Mutations in a nanobody modelled against a gammaproteobacterial RNA-binding protein

The target was an RNA-binding protein from Gammaproteobacteria.

Target sequence: MLDKKQKRHLKARAHPLRPVVLTGQLGLTEAVLAEIDRALTAHELIKVRINAEDRQARREMAQQICDRLDAELVQILGHVATLYRENPEE

Starting nanobody, numbered sequentially along the chain: QVQLVESGGGVVQTGDSLMLSCTVSGHTLRRFPVGWFRQTPRKQREFVAAISWSGRSAIYGNSVKGRFTVSRDNAKNMVYLRMNSLKPEDTAVYFCAVPSPTNILVESEERYDYWGQGTQVTVSS

Predicted complex (target, then binder):
């Protein structure tokens, strides 16, 4: 969905943002998904801190979040995933 | 207010294919997934499939995985359920539905607020 130019633009917009949602030690619960969904609806571009055992598990969780919420994964830096989901126009 | 209308049901034979359609209309300010459920007189509604707004992601109930495919065409406000290799056990009233004000792919019928009237699919031996 996103091309290289779009990702580059979104990364620049995301750089100053602070994470708005944290995943807990219980992993990816329905409550966490609902919180991320609300944040994407409110802001379209967000950072989510992902608490996972290792880098591979973190990437897998980030992908699961995007699949469940129909969002794009812009990047993962350290423990923070940048997610994007455009709201429909009025 | 979201309105849903299913179509494409009918009587078919075991092994046949059938495609159901769901027309989604009404005013909405959000993107939404669509789920398919089915019901026989003896059971609670069974989850069949759900598809994300973009159509990139879909989930399927275990009894239909590999045989059914869900797709959507947002330009036409349509969601489709293609059912292959139909069995008598697939006989049911099929419903499409839209969940509460969340954009999450969910299997639980309790998470769905808007429902169509249903379309009957009968698979004979």
């Amino acid at each position: 969905m996103l091309d290289k130019k779009q990702k580059r633009h979104l990364k620049a917009r995301a750089h100053p943002l602070r994470p708005v949602v944290l995943t807990g030690q219980l992993g990816l619960t329905e409550a966490v998904l609902a919180e991320i969904d609300r944040a994407l609806t409110a802001h379209e571009l967000i950072k989510v801190r992902i608490n996972a055992e290792d880098r591979q598990a973190r990437r897998e969780m980030a992908q699961q979040i995007c699949d469940r919420l129909d969002a794009e994964l812009v990047q993962i830096l350290g423990h923070v995933a940048t997610l994007y989901r455009e709201n429909p126009e009025e | 207010q979201v309105q849903l209308v299913e179509s494409g049901g009918g009587v078919v034979q075991t092994g046949d294919s059938l495609m159901l359609s769901c027309t989604v209309s009404g005013h909405t300010l959000r993107r939404f997934p669509v789920g398919w459920f089915r019901q026989t007189p003896r059971k609670q509604r069974e989850f069949v499939a759900a598809i994300s707004w973009s159509g990139r992601s879909a989930i399927y109930g275990n009894s239909v995985k590999g045989r059914f495919t869900v797709s959507r065409d947002n330009a036409k406000n349509m969601v489709y359920l293609r059912m292959n290799s139909l069995k008598p056990e697939d006989t049911a009233v099929y419903f499409c539905a839209v969940p509460s004000p969340t954009n999450i792919l969910v299997e639980s019928e309790e998470r769905y607020d808007y429902w169509g009237q249903g379309t009957q699919v009968t698979v004979s031996s």

All structures and outcomes described here were predicted by computation, and none was measured experimentally.

Round 1 introduced S52P and S54Y into CDR2 of the starting design, the initial reference, and the modelled interaction became weaker. Binder S52 had packed against target loop residue D70, while S54 had hydrogen-bonded to it through both backbone and side chain. The variant could not be placed reliably on the target. A rigid proline or a bulky tyrosine may have disturbed the close fit around this aspartate.

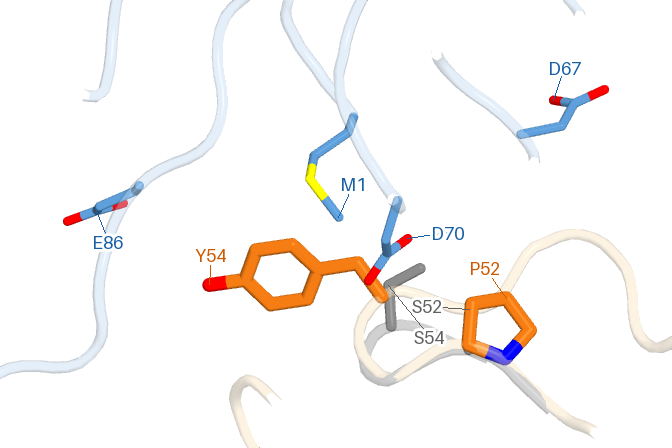
S52P and S54Y overlaid on the earlier pose near target D67 and D70, with old side chains in gray, new ones in orange and target residues in blue. Each close-up shows one of several predicted models, with close polar atoms joined by dashes; the text follows the consensus of the predictions, so the two can differ.

In round 2, R31A in CDR1 and V106K in CDR3 were predicted to destabilize the complex greatly. Binder R31 had hydrogen-bonded to the backbone of target E86 and rested against P88, whereas V106 only grazed target E30. No dependable pose emerged. Alanine lacks arginine's reach and donor groups, although the lysine could also have contributed.

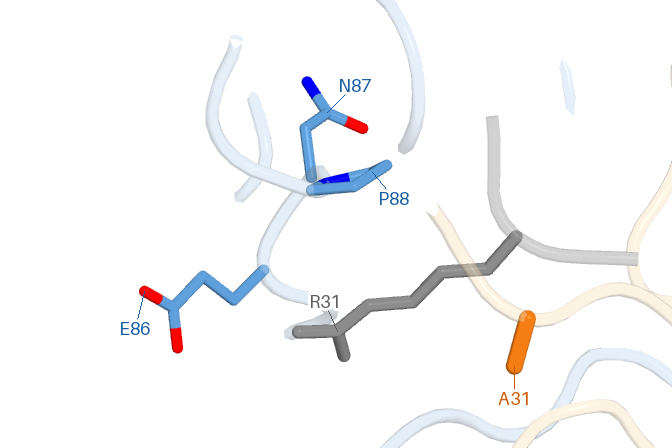
R31A overlaid on the earlier pose beside target E86, N87 and P88.

Round 3 paired R31W with L105R in CDR3, and the modelled interaction was much weaker. The backbone of binder L105 had hydrogen-bonded to target R68, at the end of a helix. The new contacts were uncertain, but a second arginine there might repel R68, and tryptophan might not reproduce the bond from R31 to target E86.

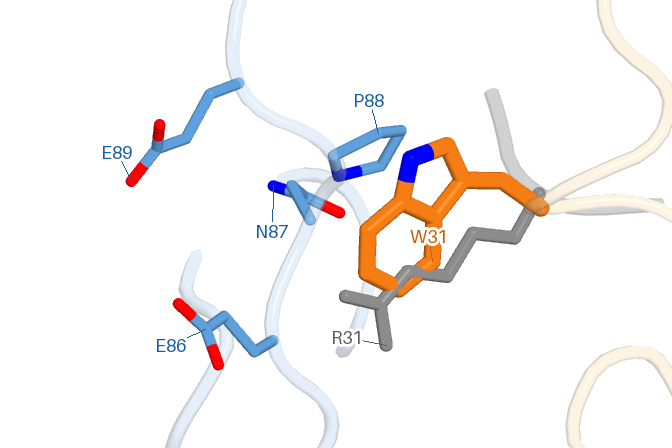
R31W overlaid on the earlier pose next to target residues E86 to E89.

W53G in CDR2 and L105P, tested in round 4, were predicted to destabilize the complex severely. Both original residues had bonded through their backbones, W53 to target D70 and L105 to target R68. The variant had no well-defined placement. Proline removes a backbone donor and glycine adds flexibility, so either could have undermined these bonds.

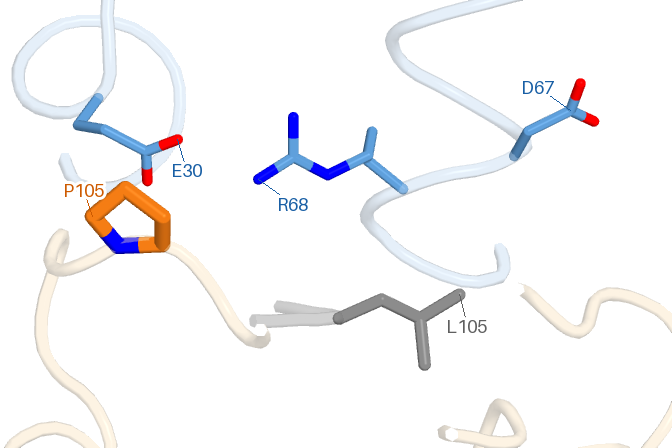
L105P overlaid on the earlier pose near target E30, D67 and R68.

Round 5 combined R30W in CDR1 with L105D and weakened the modelled interaction sharply, leaving the binding geometry unresolved. Binder R30 had only brushed target P88. Aspartate at 105 might have been expected to complement target R68, but this pair fared as poorly as the one containing arginine, hinting that leucine's nonpolar shape mattered more than charge.

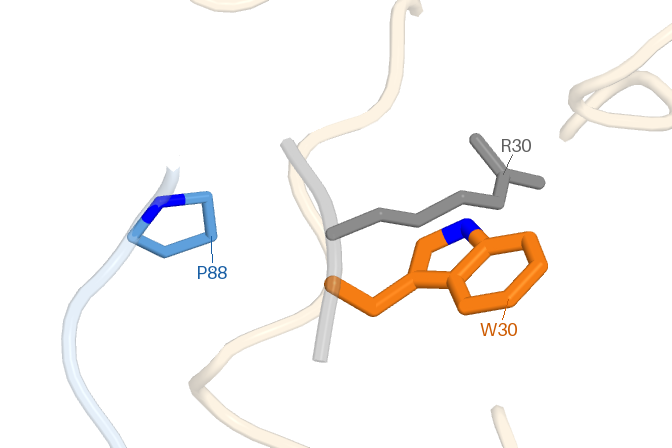
R30W overlaid on the earlier pose beside target P88.

With the CDR3 mutations T102S and I104T in round 6, the modelled interaction grew weaker. Binder T102 had made marginal contact with target D37, while I104 lay against the helical residues L33, A34, D37 and L69. No trustworthy pose was obtained, though a smaller, more polar threonine would plausibly cover this largely hydrophobic patch less well.

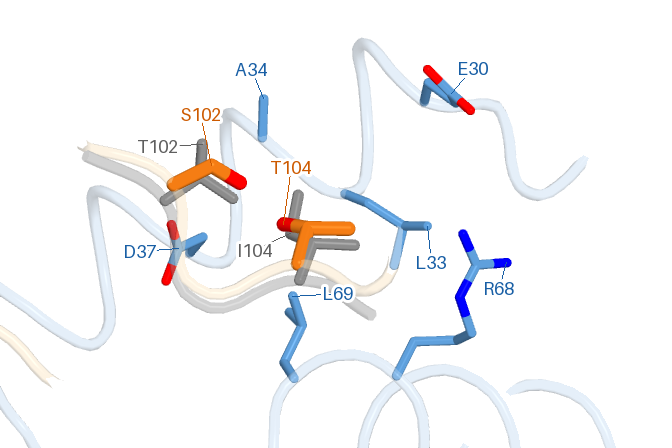
I104T and T102S with target residues including L33, A34, D37 and L69.

Round 7 made F32G in CDR1 and P101K in CDR3, which were predicted to stabilize the complex. Neither position touched the target consistently before or after, and binder R56 lost its hydrogen bond to the backbone of target D70. The contacts therefore did not explain the gain, which may have come from altered loop conformations. This variant became the reference.

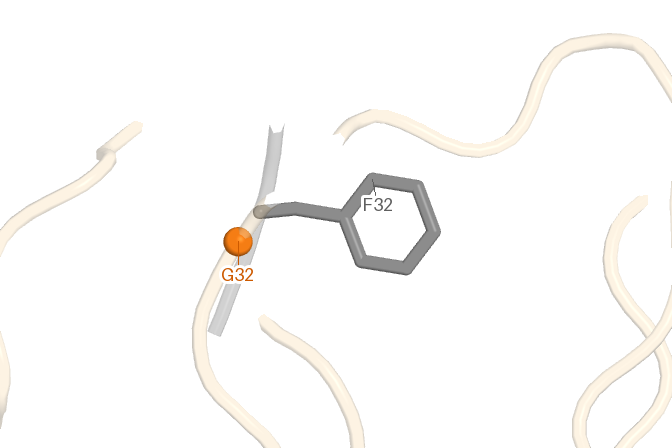
F32G, with no target residue close enough to be drawn.

R56S in CDR2 and I104L followed in round 8, and the modelled interaction became far weaker. In the reference, binder R56 formed a salt bridge with target strand residue E72 and a hydrogen bond to the backbone of A71. The variant's position was uncertain. Serine cannot supply that charge, and leucine branches differently from isoleucine, so the hydrophobic fit at 104 may also have suffered.

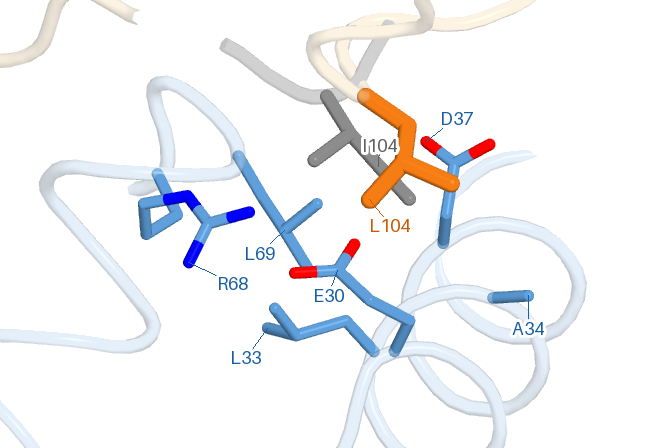
I104L with target residues including L33, A34, D37 and L69.

In round 9, the CDR2 mutations S52T and S57N strengthened the modelled interaction. Binder T52 still packed against target D70, and N57 kept the serine's packing and hydrogen bond to the backbone of target D67. Binder R56 also regained its bond to the D70 backbone. Slightly larger polar side chains may have seated the loop better, and both were carried into the new reference.

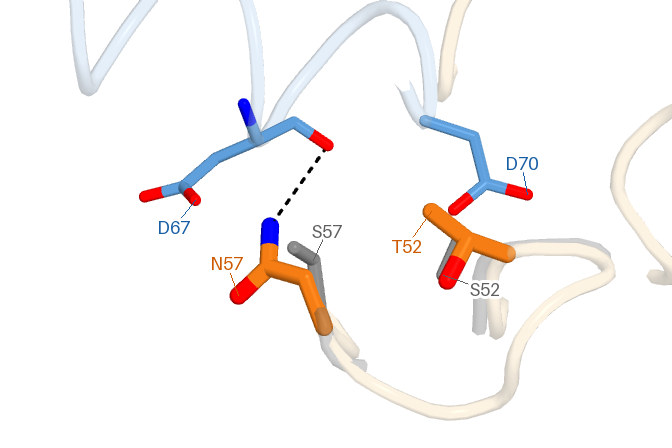
S57N and S52T beside target D67 and D70.

Round 10 tested T102I and Y112F in CDR3, and the pair was predicted to stabilize the complex. Position 102 remained in marginal contact with target D37, and 112 stayed without a regular partner. The backbone of binder N103 gained a hydrogen bond to target R85, but its side-chain bond and packing with D37 disappeared, as did packing between binder I104 and target L33. These mixed changes did not clearly account for the outcome. The variant replaced the reference.

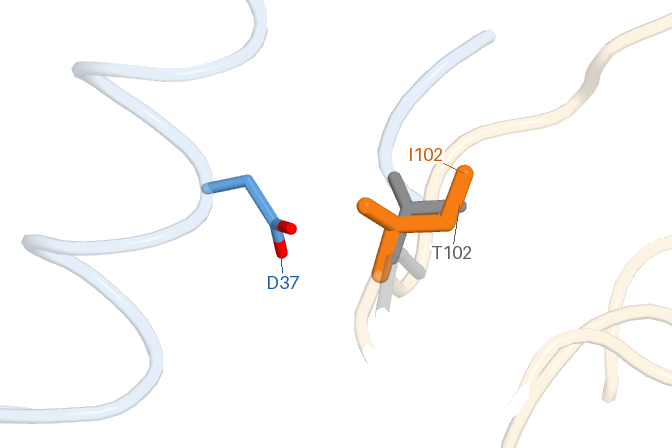
T102I beside target D37.

N103Y and R111L, both in CDR3, made the modelled interaction much weaker in round 11. Binder Y103 packed against target D37 and R85 and kept the backbone bond to D37, but lost the one to R85. L111 gave up the arginine's faint contact with target E30, and binder N57 no longer bonded to target D67. The aromatic ring may have displaced the backbone.

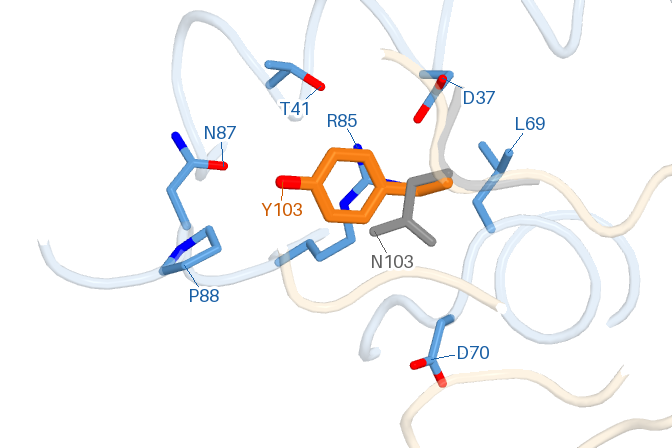
N103Y among target residues including D37, T41, R85 and P88.

Round 12 combined N103Y with the reversion I102T, and the complex was predicted to be destabilized. Binder T102 hydrogen-bonded to target D37, binder R31 gained a salt bridge with target E86, and binder R30 and I104 added packing. However, Y103 again lacked the backbone bond to target R85, and binder N57 stopped packing against target D67. The added contacts apparently did not compensate.

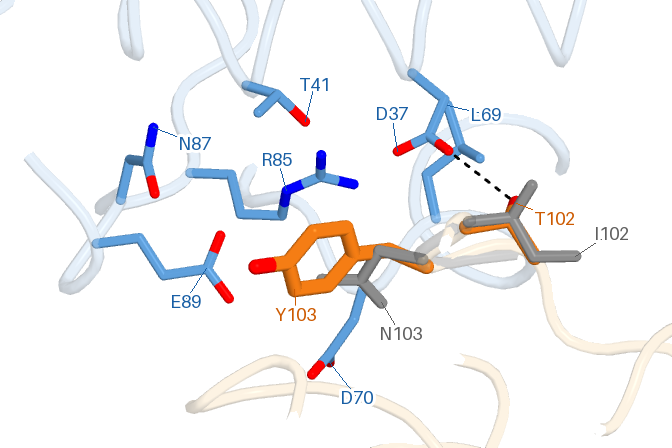
N103Y and I102T with target residues including D37, T41 and R85.

In round 13, N103Y together with S108A in CDR3 weakened the modelled interaction greatly. Binder Y103 retained only its backbone bond to target D37, losing both bonding and packing with R85, although binder I104 gained packing on target L33 and A34. Position 108 had no persistent contact in either form, which made the tyrosine the likelier cause.

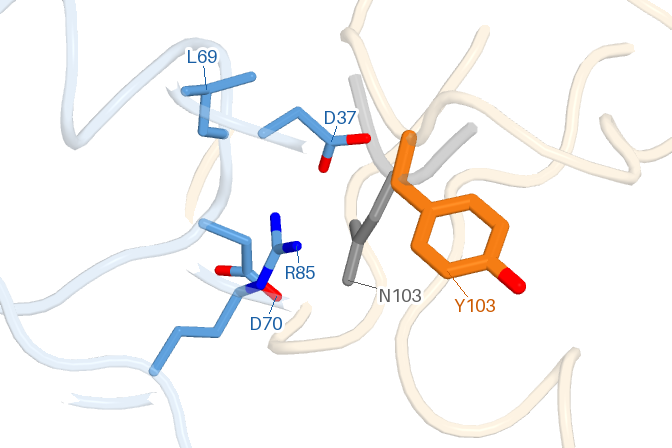
N103Y with target D37, L69, D70 and R85.

R30S and N103Y, in round 14, were predicted to destabilize the complex substantially. Binder S30 grazed target P88 as the arginine had. Y103 lay against target R85 and P88 and still bonded to D37, while binder I104 picked up target L33. Every Y103 variant lacked the backbone bond to R85, suggesting that the smaller asparagine let the loop approach more suitably, although tyrosine was never tested alone.

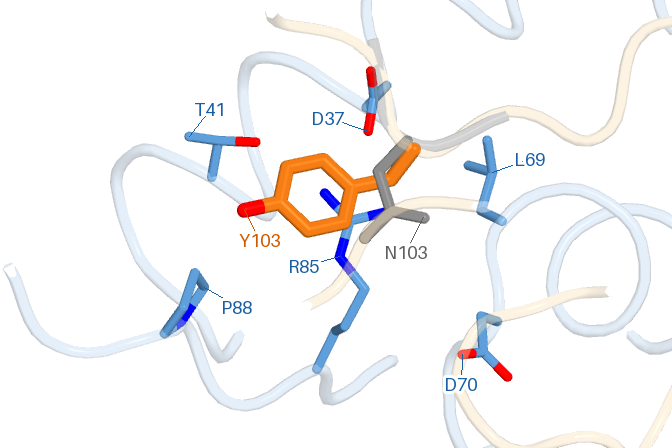
N103Y near target D37, T41, R85 and P88.

Round 15 introduced R30Q and N57P, and the modelled interaction fell off steeply. Binder Q30 lost the light contact with target P88, and P57 neither bonded to nor packed against target D67. Binder R56 gained a salt bridge with D67 and packing on target C66 and D70, which suggested a rearrangement that could not replace the polar residue at 57.

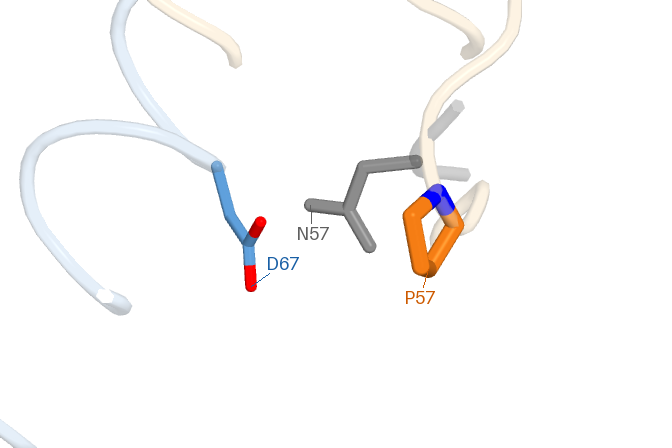
N57P beside target D67.

After the CDR3 mutations V106S and E107P in round 16, the modelled interaction was essentially unchanged. Binder S106 brushed target E30 as well as R68, which the valine had also grazed, and 107 remained without stable contacts. Binder I102 gained packing on target A34 and D37, and I104 exchanged D37 for L33, while N103 lost its contacts with target R85. Gains and losses may have cancelled, and the reference was retained.

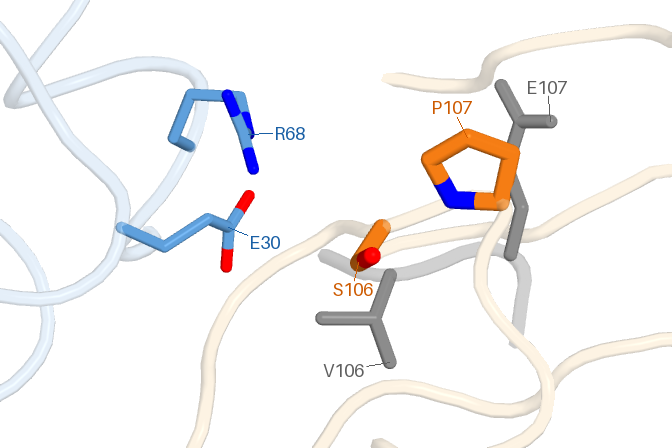
V106S and E107P with target E30 and R68.

For round 17, R31F and L105D were predicted to destabilize the complex heavily. In the reference, binder R31 packed against target P88, and L105 both packed against and bonded to target R68. No credible pose was found. Aspartate would offer less nonpolar surface than leucine, but the phenylalanine's effect could not be separated from it.

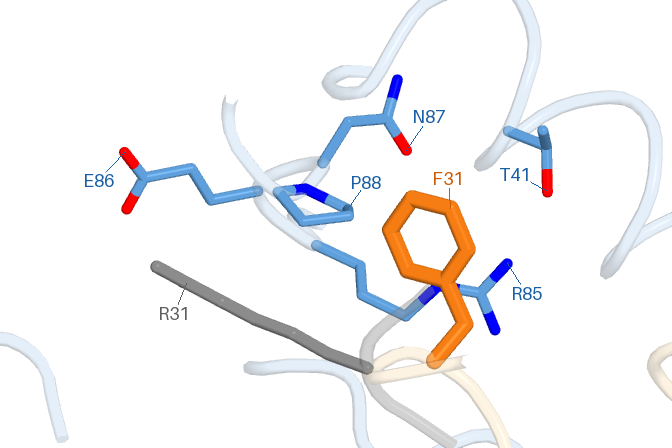
R31F overlaid on the earlier pose near target T41, R85, E86 and P88.

Round 18 brought L29R in CDR1 and S54D, and a far weaker modelled interaction resulted, with no settled placement. Binder L29 had no consistent target contact in the reference, whereas S54 bonded to target D70 through backbone and side chain. Aspartate would replace the hydroxyl donor with a charge likely to repel D70.

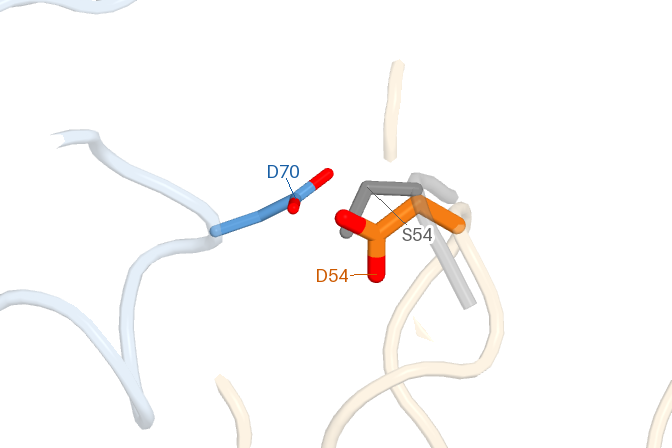
S54D beside target D70.

The best design was the reference from round 10, carrying F32G, S52T, S57N, P101K, T102I and Y112F. Its modelled interaction was far stronger than that of the starting design, although its interface was predicted with only moderate confidence.

Final sequence: QVQLVESGGGVVQTGDSLMLSCTVSGHTLRRGPVGWFRQTPRKQREFVAAITWSGRNAIYGNSVKGRFTVSRDNAKNMVYLRMNSLKPEDTAVYFCAVPSKINILVESEERFDYWGQGTQVTVSS

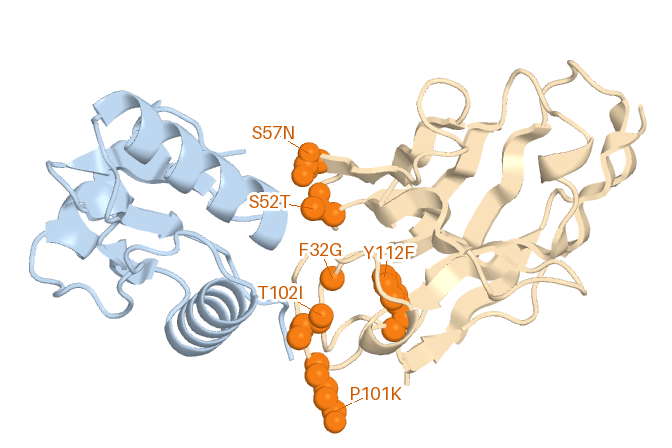
The final complex, with the target in pale blue, the binder in pale orange and side chains that differ from the start as orange spheres.

Because mutations came in pairs, the preferences at single positions remained inferences. Against the target's acidic stretch of D67, D70 and E72, the predictions favored compact polar residues in CDR2 (T52, S54 and N57), a backbone bond from W53, and the positive charge of R56. In CDR3 they favored a small residue, N103, with its backbone bonded to target D37 and R85, the branched hydrophobic I104 against D37 and L69, and nonpolar L105 against R68. Binder R31 was best retained beside target P88, while the accepted changes at 32, 101, 102 and 112 lay at or beyond the edge of the interface. The predictions disfavored variants with proline at 52, 57 or 105, glycine at 53, tyrosine at 54 or 103, aspartate at 54, a charge at 105, or replacement of R31, R56 or I104.